# Substitutions in a Minibinder Against 7-Cyano-7-Deazaguanine Synthase

## The target and the starting design

The target is 7-cyano-7-deazaguanine synthase from the DPANN group of archaea; the sequence used may be a single domain of it. The binder is a minibinder of 89 residues. Nothing here was tested at the bench: the structures are modelled, and every effect on binding is a computed prediction.

Target sequence: MKKKSLILFSGGIDSYVAMALEKQSGAECVSLSFEYAGQPDQEIRAIREISAIERVPNYIVRHPVIIGAKYGEKPVQFIPDNLVYYSMAIAFSRNNKISRIIGGQNKDDSVHATDAKNMFYEGLNKIIVNNYPDSVLEIVQPLLNMTKLEVVEKGLELNLPLELTWSCQNSGHKPCIFCSNCRSREEISKKLGVNL

Starting binder sequence: VKLPAGAKKSKDPGQFTYDMLILRGQVLRDNPDGDDDELYDALVKAIVDQYKANGLDDITDDKIDRILDWLRDNRDDLIEFLRDYDELR

Backbone model:
């Protein structure tokens, strides 16, 4: 029987390459995406279009935005927390015969604390074993030892239509060029001699 | 700050990046009595200046022109973005 895997899918290059690698291993794949207020429309388009092309069912969770502002105070910032996202992925997986949760984090993402990021996912897997000892569920990070450049190279090697992905942090119809994600995409395009 | 792959950082409901929130604050502090045109022009300048300052060796006139085109195409959204912050003054 094929393994059933849940791809945490953002519509970006990394999660697409992670999806493709897991499909290539022969796993039956489904994907989980998170929608939030202020999400770029082109990110939603990328998620839907790529899921259709890859024939991977896509499920969407809309998570609440916590807004706590008092008169004269700055709005409360909602910092992304992979603990929240992976907890929802674990819950989804336990109810849907999923044995693997596939993240798309790469080596460059752990620039602050490489060991802490590894320990984070190792810690989550220990919690799964402790709380659900009969479960075969595990979190896997197939890109964790790859740089962003290496991830893009792998996507090109796999002939993925990477032009369908969305990297820009702004909600325009075109990439803004000036945000950090657009700059990273351009730098990699130049290094590889391709038009991403 | 790079965002982790596979999950997205929560962002301003106005559909602009965290870096844009920082630039907005700077523009408003530097132009406390600015009208829409003055604030928009200051924001455009701040964005272009930040791009040039953070750019590697490949800043081209074509890229600058494309950024300016994007800013012009989104002018109404950018003015709304500037005015949302103004409620905190």
């Amino acid at each position: 029987m094929k393994k059933k895997s849940l791809i945490l899918f953002s519509g970006g290059i990394d999660s697409y390459v992670a999806m493709a690698l897991e499909k290539q291993s022969g796993a039956e794949c489904v994907s989980l995406s998170f929608e939030y207020a202020g999400q770029p429309d082109q990110e939603i388009r990328a998620i839907r279009e790529i899921s259709a092309i890859e024939r991977v069912p896509n499920y969407i969770v809309r998570h609440p935005v916590i807004i706590g502002a008092k008169y004269g105070e700055k709005p409360v910032q909602f910092i992304p927390d992979n603990l929240v996202y992976y907890s929802m992925a674990i819950a989804f997986s336990r109810n849907n015969k999923i044995s693997r949760i596939i993240g798309g984090q790469n080596k460059d993402d752990s620039v602050h604390a490489t060991d802490a990021k590894n320990m984070f996912y190792e810690g989550l897997n220990k919690i799964i074993v402790n709380n659900y000892p009969d479960s075969v569920l595990e979190i896997v990070q197939p890109l964790l030892n790859m740089t962003k450049l290496e991830v893009v190279e792998k996507g090109l090697e796999l002939n993925l239509p990477l032009e369908l992905t969305w990297s820009c942090q702004n909600s325009g119809h075109k990439p803004c060029i000036f945000c950090s994600n657009c700059r990273s995409r351009e730098e990699i395009s130049k290094k590889l001699g391709v038009n991403l | 700050v790079k965002l982790p792959a596979g999950a997205k950082k929560s962002k301003d409901p106005g559909q602009f990046t965290y870096d844009m929130l920082i630039l907005r604050g700077q523009v408003l502090r530097d132009n406390p009595d600015g009208d829409d045109d003055e604030l928009y022009d200051a924001l455009v300048k701040a964005i272009v200046d930040q791009y040039k300052a953070n750019g590697l060796d490949d800043i081209t006139d074509d890229k600058i022109d494309r950024i300016l085109d994007w800013l012009r195409d989104n002018r109404d959204d950018l003015i709304e973005f500037l005015r949302d912050y103004d409620e905190l003054r």

The starting binder meets the target through a loop and three helices. In the loop before helix 1, binder Gln15 and Thr17 lie along target residues Gly38, Gln169, Asn170 and Ser171, and the backbone of each hydrogen-bonds to the target. Binder Met20, Ile47, Tyr51, Ile67, Trp70 and Leu71, drawn from all three helices, surround target Phe178. At the edge, binder Asp58 and Lys63 form salt bridges with target Lys190 and Glu186, which lie on a helix.

Each round below compares a variant with the parent, meaning the best design so far. A variant replaces the parent only if it is predicted to be better.

## T17S + K63I

On this prediction, T17S + K63I would make binding stronger, and the double variant becomes the parent. Position 17 is in the loop before helix 1, and position 63 is on helix 3. Ser17 keeps what Thr17 had: contact with target Gln169 and a backbone hydrogen bond to target Asn170. Ile63 gives up the salt bridge with target Glu186 and has only slight contact with target Ile177 and Lys190. Binder Gln15 also loses its side-chain contact with target Ser171. The listed contacts do not explain the gain, and the two substitutions cannot be separated.

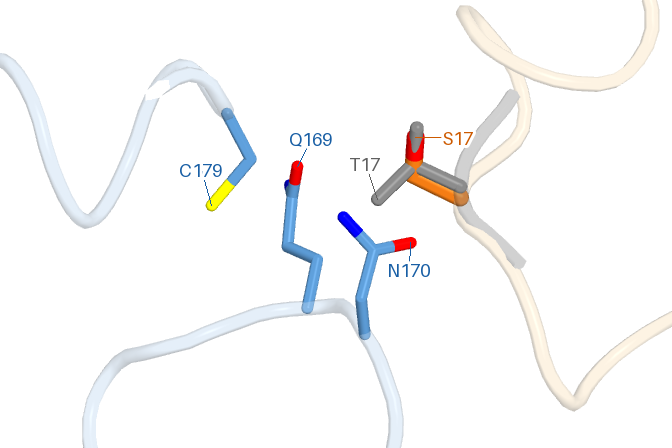
Close-up of T17S, with the old side chain in gray, the new one in orange and target residues Gln169, Asn170 and Cys179 in blue. Here and below, any dashes link polar atoms that lie close in one sampled model; the discussion ignores those that don't recur across predictions.

## L21M + I47M + L56I

The short version for L21M + I47M + L56I: likely no real change in binding, so the parent stays. Met21, on helix 1, loses a faint contact with target Ile67, while Met47, on helix 2, still rests against target Phe178. In the loop after helix 2, Ile56 gains contact with target Arg183, Glu186 and Glu187, where Leu56 only grazed Glu187. Nearby, binder Gln50 reaches Phe178 and the backbone of binder Asp57 hydrogen-bonds to target Lys190. Against that, binder Ile67 and Trp70 lose contact with Phe178, and Trp70 loses its hydrogen bond to the backbone of target Lys174. Gains at the edge may simply offset losses at the center.

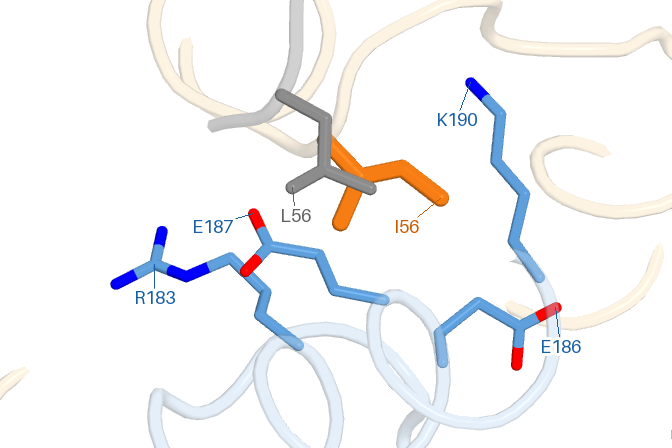
Close-up of L56I, with target residues Arg183, Glu186, Glu187 and Lys190.

## W70Y

The binding outlook for W70Y is likely positive, and the variant becomes the parent. Position 70 is on helix 3, facing the target loop that runs from Asn170 to Phe178. Trp70 touches target Asn170, Cys176 and Phe178, and its side chain hydrogen-bonds to the backbone of Lys174. Tyr70 bonds instead to the backbone of target Ser171 and lies against Ser171, Pro175, Cys176 and Phe178. Since this substitution stands alone, the predicted gain belongs to it. A plausible reason is that tyrosine, smaller than tryptophan but still aromatic and able to hydrogen-bond, fits this mixed surface better.

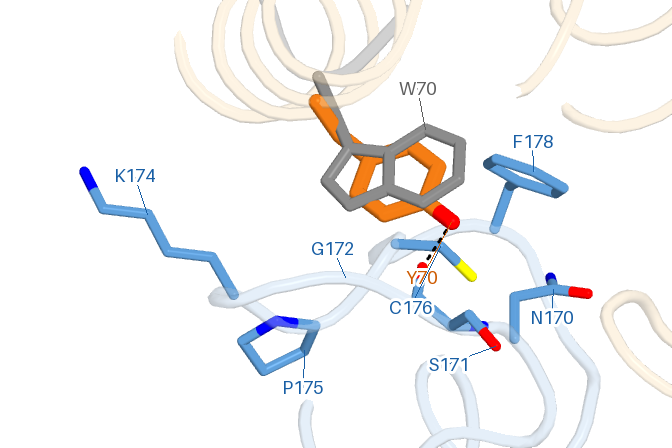
Close-up of W70Y, with target residues Asn170, Ser171, Gly172, Lys174, Pro175, Cys176 and Phe178.

## V1A + G14A + Q15I

Were the binder to take on V1A + G14A + Q15I, the predicted result would be no appreciable change in binding. The parent is kept. Residue 1 is clear of the target before and after. Ala14 comes only marginally close to target Ser171. Ile15 gains contact with target Gly38 and keeps the backbone hydrogen bonds to Ser171, but the side chain of binder Ser17 loses its hydrogen bond to target Asn170. The backbone bonds at position 15 do not depend on glutamine's side chain, which may be why the change is tolerated.

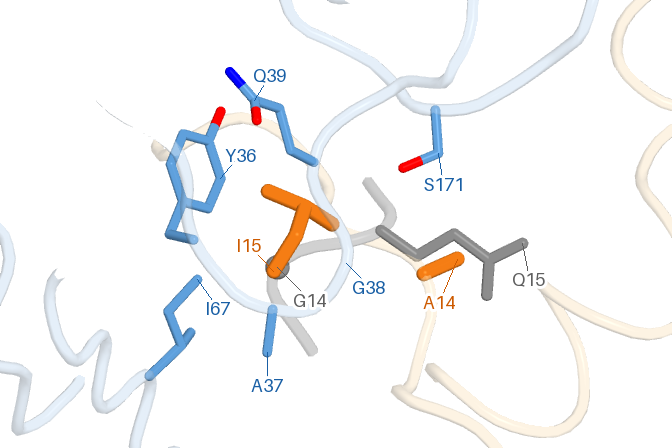
Close-up of Q15I and G14A, with target residues Tyr36, Ala37, Gly38, Gln39, Ile67 and Ser171.

## F16H

With F16H tried, binding to the target drops sharply, per the model, and the parent is unchanged. Phe16 sits in the loop before helix 1 and rests against target Asn170; His16 makes only marginal contact there. Binder Tyr18 also loses target Gln77, and binder Leu21 loses target Ile67, while binder Leu56 gains contact with target Glu187. The likely reason is that histidine, smaller and more polar, covers less of this surface than phenylalanine.

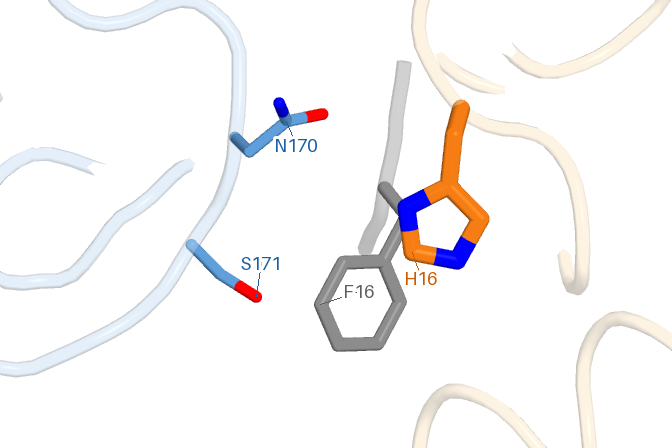
Close-up of F16H, with target residues Asn170 and Ser171.

## G14Y + Y70S + L71E

On this prediction, G14Y + Y70S + L71E would make binding much weaker; the parent stands. Positions 70 and 71 are neighbors on helix 3. In the parent, Tyr70 hydrogen-bonds to the backbone of target Ser171 and covers Pro175, Cys176 and Phe178, while Leu71 also touches Phe178. Gly14 makes no steady contact. The model cannot place the variant reliably, so its new contacts cannot be read. Losing an aromatic side chain and setting a negative charge near Phe178 would both be expected to hurt, though the round does not say which of the three matters most.

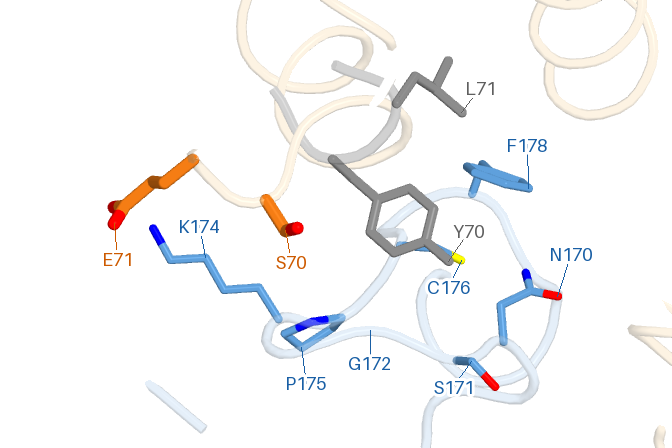
Close-up of Y70S and L71E, with the variant laid onto the earlier design's pose and target residues Asn170, Ser171, Gly172, Lys174, Pro175, Cys176 and Phe178.

## R66T + R89V

The short version for R66T + R89V: likely much worse binding, and the parent is retained. Arg66, on helix 3, lies against target Ile177 and forms a salt bridge with target Glu186. Thr66 keeps the first contact but, being uncharged, cannot keep the second. Residue 89, at the chain's end, has no steady contact in either version. Binder Pro13 gains contact with target Ile67, while the side chain of binder Ser17 loses its hydrogen bond to target Asn170. The missing salt bridge is the likeliest cause, but R66T was not tried alone.

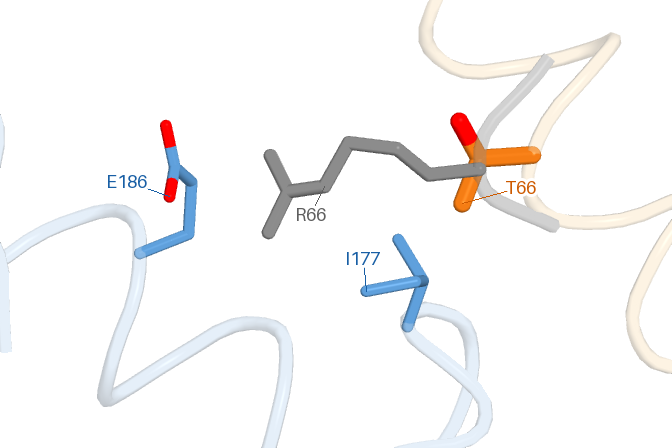
Close-up of R66T, with target residues Ile177 and Glu186.

## Q15H + I63K

The binding outlook for Q15H + I63K is likely neutral, leaving the parent in place. His15 gains contact with target Tyr36 and Gly38, and its backbone now bonds with Gly38 as well as Ser171. Lys63 restores the salt bridge with target Glu186 seen in the starting design. Elsewhere, the side chain of binder Ser17 loses its bond to target Asn170, binder Tyr18 loses target Gln77, and binder Leu21 loses target Ile67. These losses may cancel the new contacts.

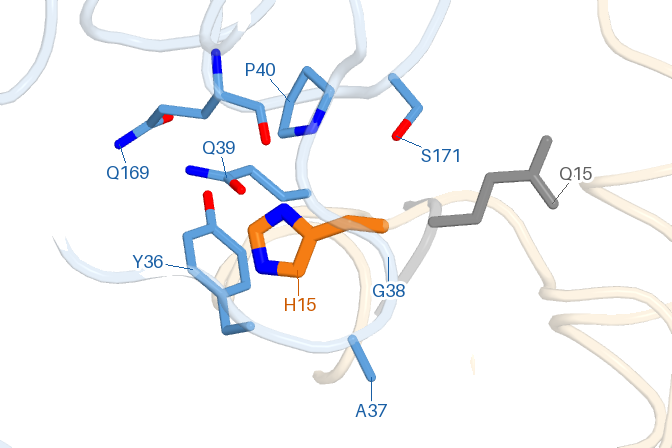
Close-up of Q15H, with target residues Tyr36, Ala37, Gly38, Gln39, Pro40, Gln169 and Ser171.

## S17T + Y51M

Were the binder to take on S17T + Y51M, the predicted result would be a large loss of binding. The parent is not replaced. Thr17 touches target Gln169 and keeps the backbone bond to target Asn170, but the side-chain bond that Ser17 made to Asn170 is gone. On helix 2, Met51 still reaches target Phe178 and Arg183, as Tyr51 did. The contacts account poorly for so large a drop, and the two changes are not separated.

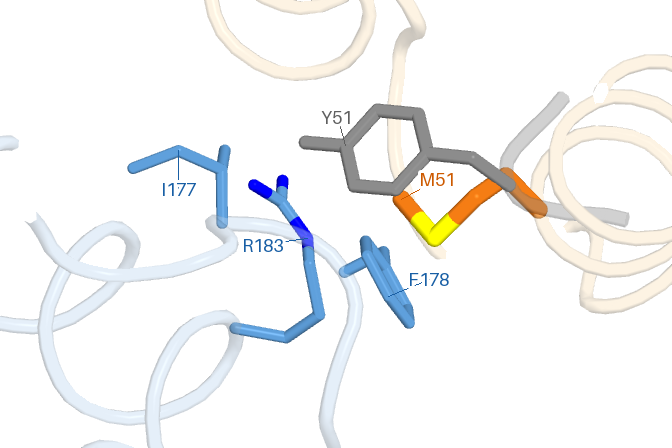
Close-up of Y51M, with target residues Ile177, Phe178 and Arg183.

## M20S

With M20S tried, binding to the target falls steeply, per the model, and the parent remains. Met20 is on helix 1, against target Phe178. The model does not settle on a dependable placement for the Ser20 variant, so no new contacts can be claimed. As the only change, M20S carries the predicted loss itself, probably because serine is too short and polar to replace methionine beside an aromatic ring.

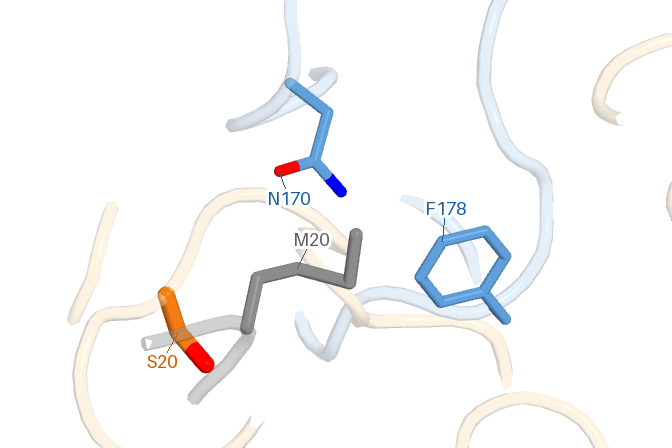
Close-up of M20S, with the variant laid onto the earlier design's pose and target residues Asn170 and Phe178.

## Q15R + N54L + D58F

On this prediction, Q15R + N54L + D58F would make binding stronger, and the triple variant becomes the parent. Arg15 keeps the backbone bonds to target Ser171 and adds one with Gly38. On helix 2, Leu54 rests against target Arg183, which Asn54 only brushed. In the loop before helix 3, Asp58 had slight contact with target Lys190; Phe58 covers Arg183, Glu186, Glu187 and Lys190. Binder Pro13 also gains target Val65 and Ile67, while the side chain of Ser17 loses its bond to target Asn170. The broader contact from larger nonpolar side chains at 54 and 58 is a likely contributor, but the three changes were only tried together.

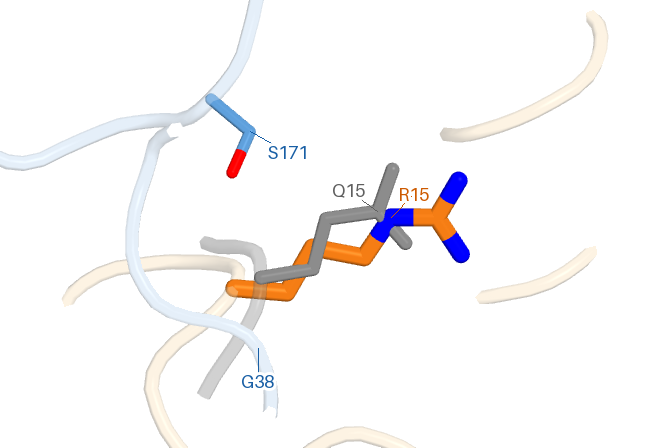
Close-up of Q15R, with target residues Gly38 and Ser171.

## F16H + D69E

The short version for F16H + D69E: likely worse binding, so the parent holds. His16 again has only marginal contact, here with target Gln169 and Asn170, where Phe16 rested firmly against Asn170. On helix 3, Glu69 forms a salt bridge with target Lys174 that Asp69 did not make. The new charge pair evidently does not make up for the rest, and the weaker contact at position 16 is the probable reason.

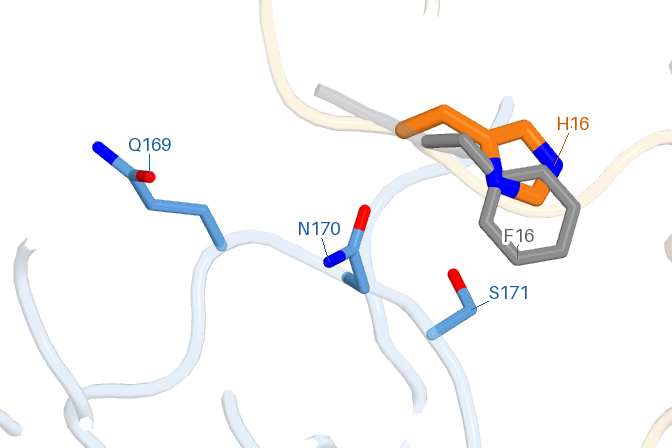
Close-up of F16H, with target residues Gln169, Asn170 and Ser171.

## D19Q

The binding outlook for D19Q is likely neutral, and the parent carries on. Residue 19, on helix 1, has no steady target contact as either aspartate or glutamine. The side chain of binder Ser17 regains its hydrogen bond to target Asn170, yet the prediction barely moves. A position clear of the target would be expected to matter little.

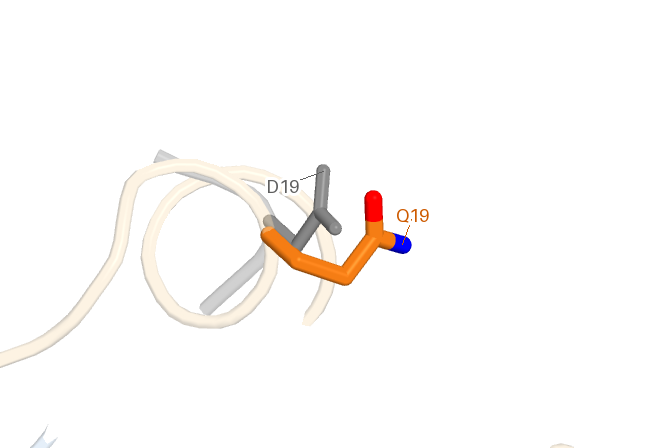
Close-up of D19Q, with no target residue close enough to be drawn.

## L88E

Were the binder to take on L88E, the predicted result would be essentially no change in binding. The parent is kept. Residue 88 lies near the end of the chain and touches nothing steadily before or after, which probably explains why even a new negative charge has little effect.

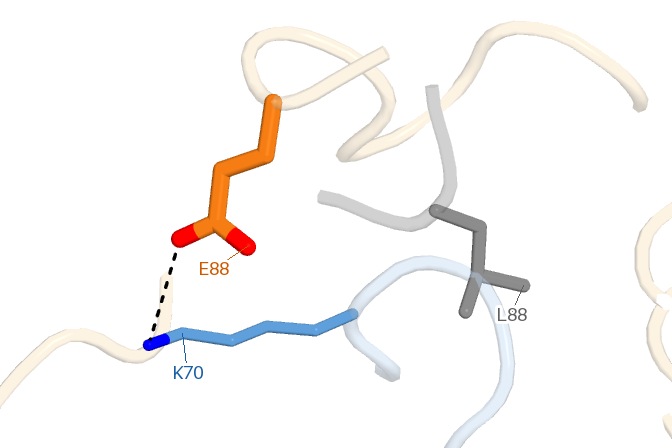
Close-up of L88E, with the old binder laid onto the new pose and target residue Lys70.

## F16H + L71F + E87D

With F16H + L71F + E87D tried, binding to the target drops, per the model, and the parent is unchanged. His16 once more makes only faint contact with target Gln169 and Asn170. Phe71 still rests against target Phe178, as Leu71 did, and residue 87 stays clear of the target. The side chain of binder Ser17 gains a bond to target Asn170, while binder Tyr70 loses target Pro175. The loss of phenylalanine at position 16 is again the likeliest cause, though L71F is not cleared.

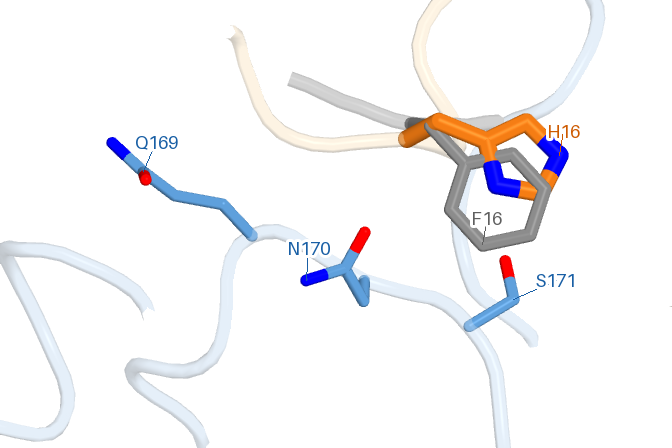
Close-up of F16H, with target residues Gln169, Asn170 and Ser171.

## P13R + D19Q

On this prediction, P13R + D19Q would make binding no different, and the parent is not replaced. Pro13, in the loop before helix 1, touches target Val65 and Ile67; Arg13 has no steady contact. Gln19 now reaches target Phe178, and the side chain of Ser17 bonds to target Asn170, while the backbone of Arg15 loses its bond with target Gly38. These shifts may balance out.

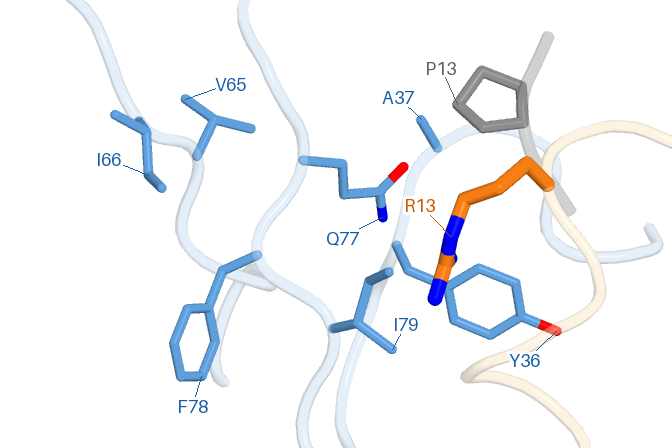
Close-up of P13R, with target residues Tyr36, Ala37, Val65, Ile66, Gln77, Phe78 and Ile79.

## The best design

The best design overall is the one that took on Q15R + N54L + D58F, which also carries T17S, K63I and W70Y. It is predicted to bind far better than the starting design, with a confidently modelled interface.

Final binder sequence: VKLPAGAKKSKDPGRFSYDMLILRGQVLRDNPDGDDDELYDALVKAIVDQYKALGLDFITDDIIDRILDYLRDNRDDLIEFLRDYDELR

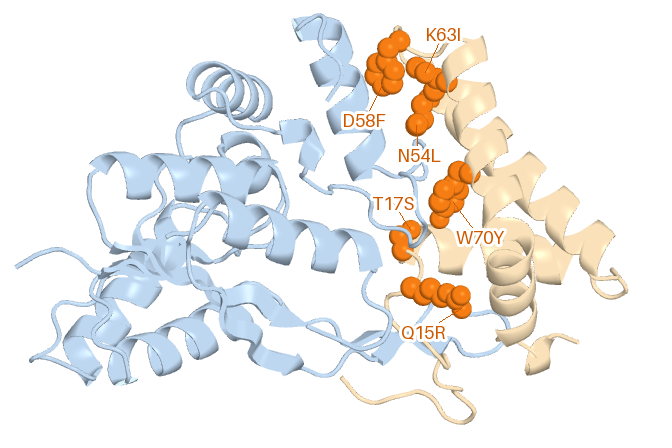
The whole final complex, with the target in pale blue, the binder in pale orange and the side chains that differ from the start as orange spheres.

## What this target wants from a binder

The predictions favor a nonpolar and aromatic center around target Phe178. Methionine at binder position 20 is strongly preferred to serine. Tyrosine at 70 is preferred to tryptophan, and combines ring contact with a hydrogen bond to the target backbone. Leucine at 71 suits the same area; glutamate there appeared only in a failing triple, and phenylalanine only alongside F16H, so neither is judged alone. Tyrosine at 51 is worth keeping, with similar doubt.

In the loop before helix 1, phenylalanine at 16 is the clearest requirement: histidine was predicted to be worse alone and in both combinations. Position 15 is permissive, since its backbone bonds to target Ser171 survive with glutamine, isoleucine, histidine or arginine. Serine at 17 belongs to the best design, but its advantage over threonine was never isolated.

Around the target's helix, the predictions favor nonpolar side chains at 54 and 58 as part of a set, and arginine at 66, probably for its salt bridge with target Glu186. Position 63 is less decided: isoleucine arrived with a gain, yet lysine came back, alongside Q15H, at no predicted cost.

The substitutions to avoid are those that put small or polar side chains where the center needs bulk. Positions 19 and 88 appear free to vary, and 13 may be too. A new contact, even a salt bridge, is no guarantee of a better prediction.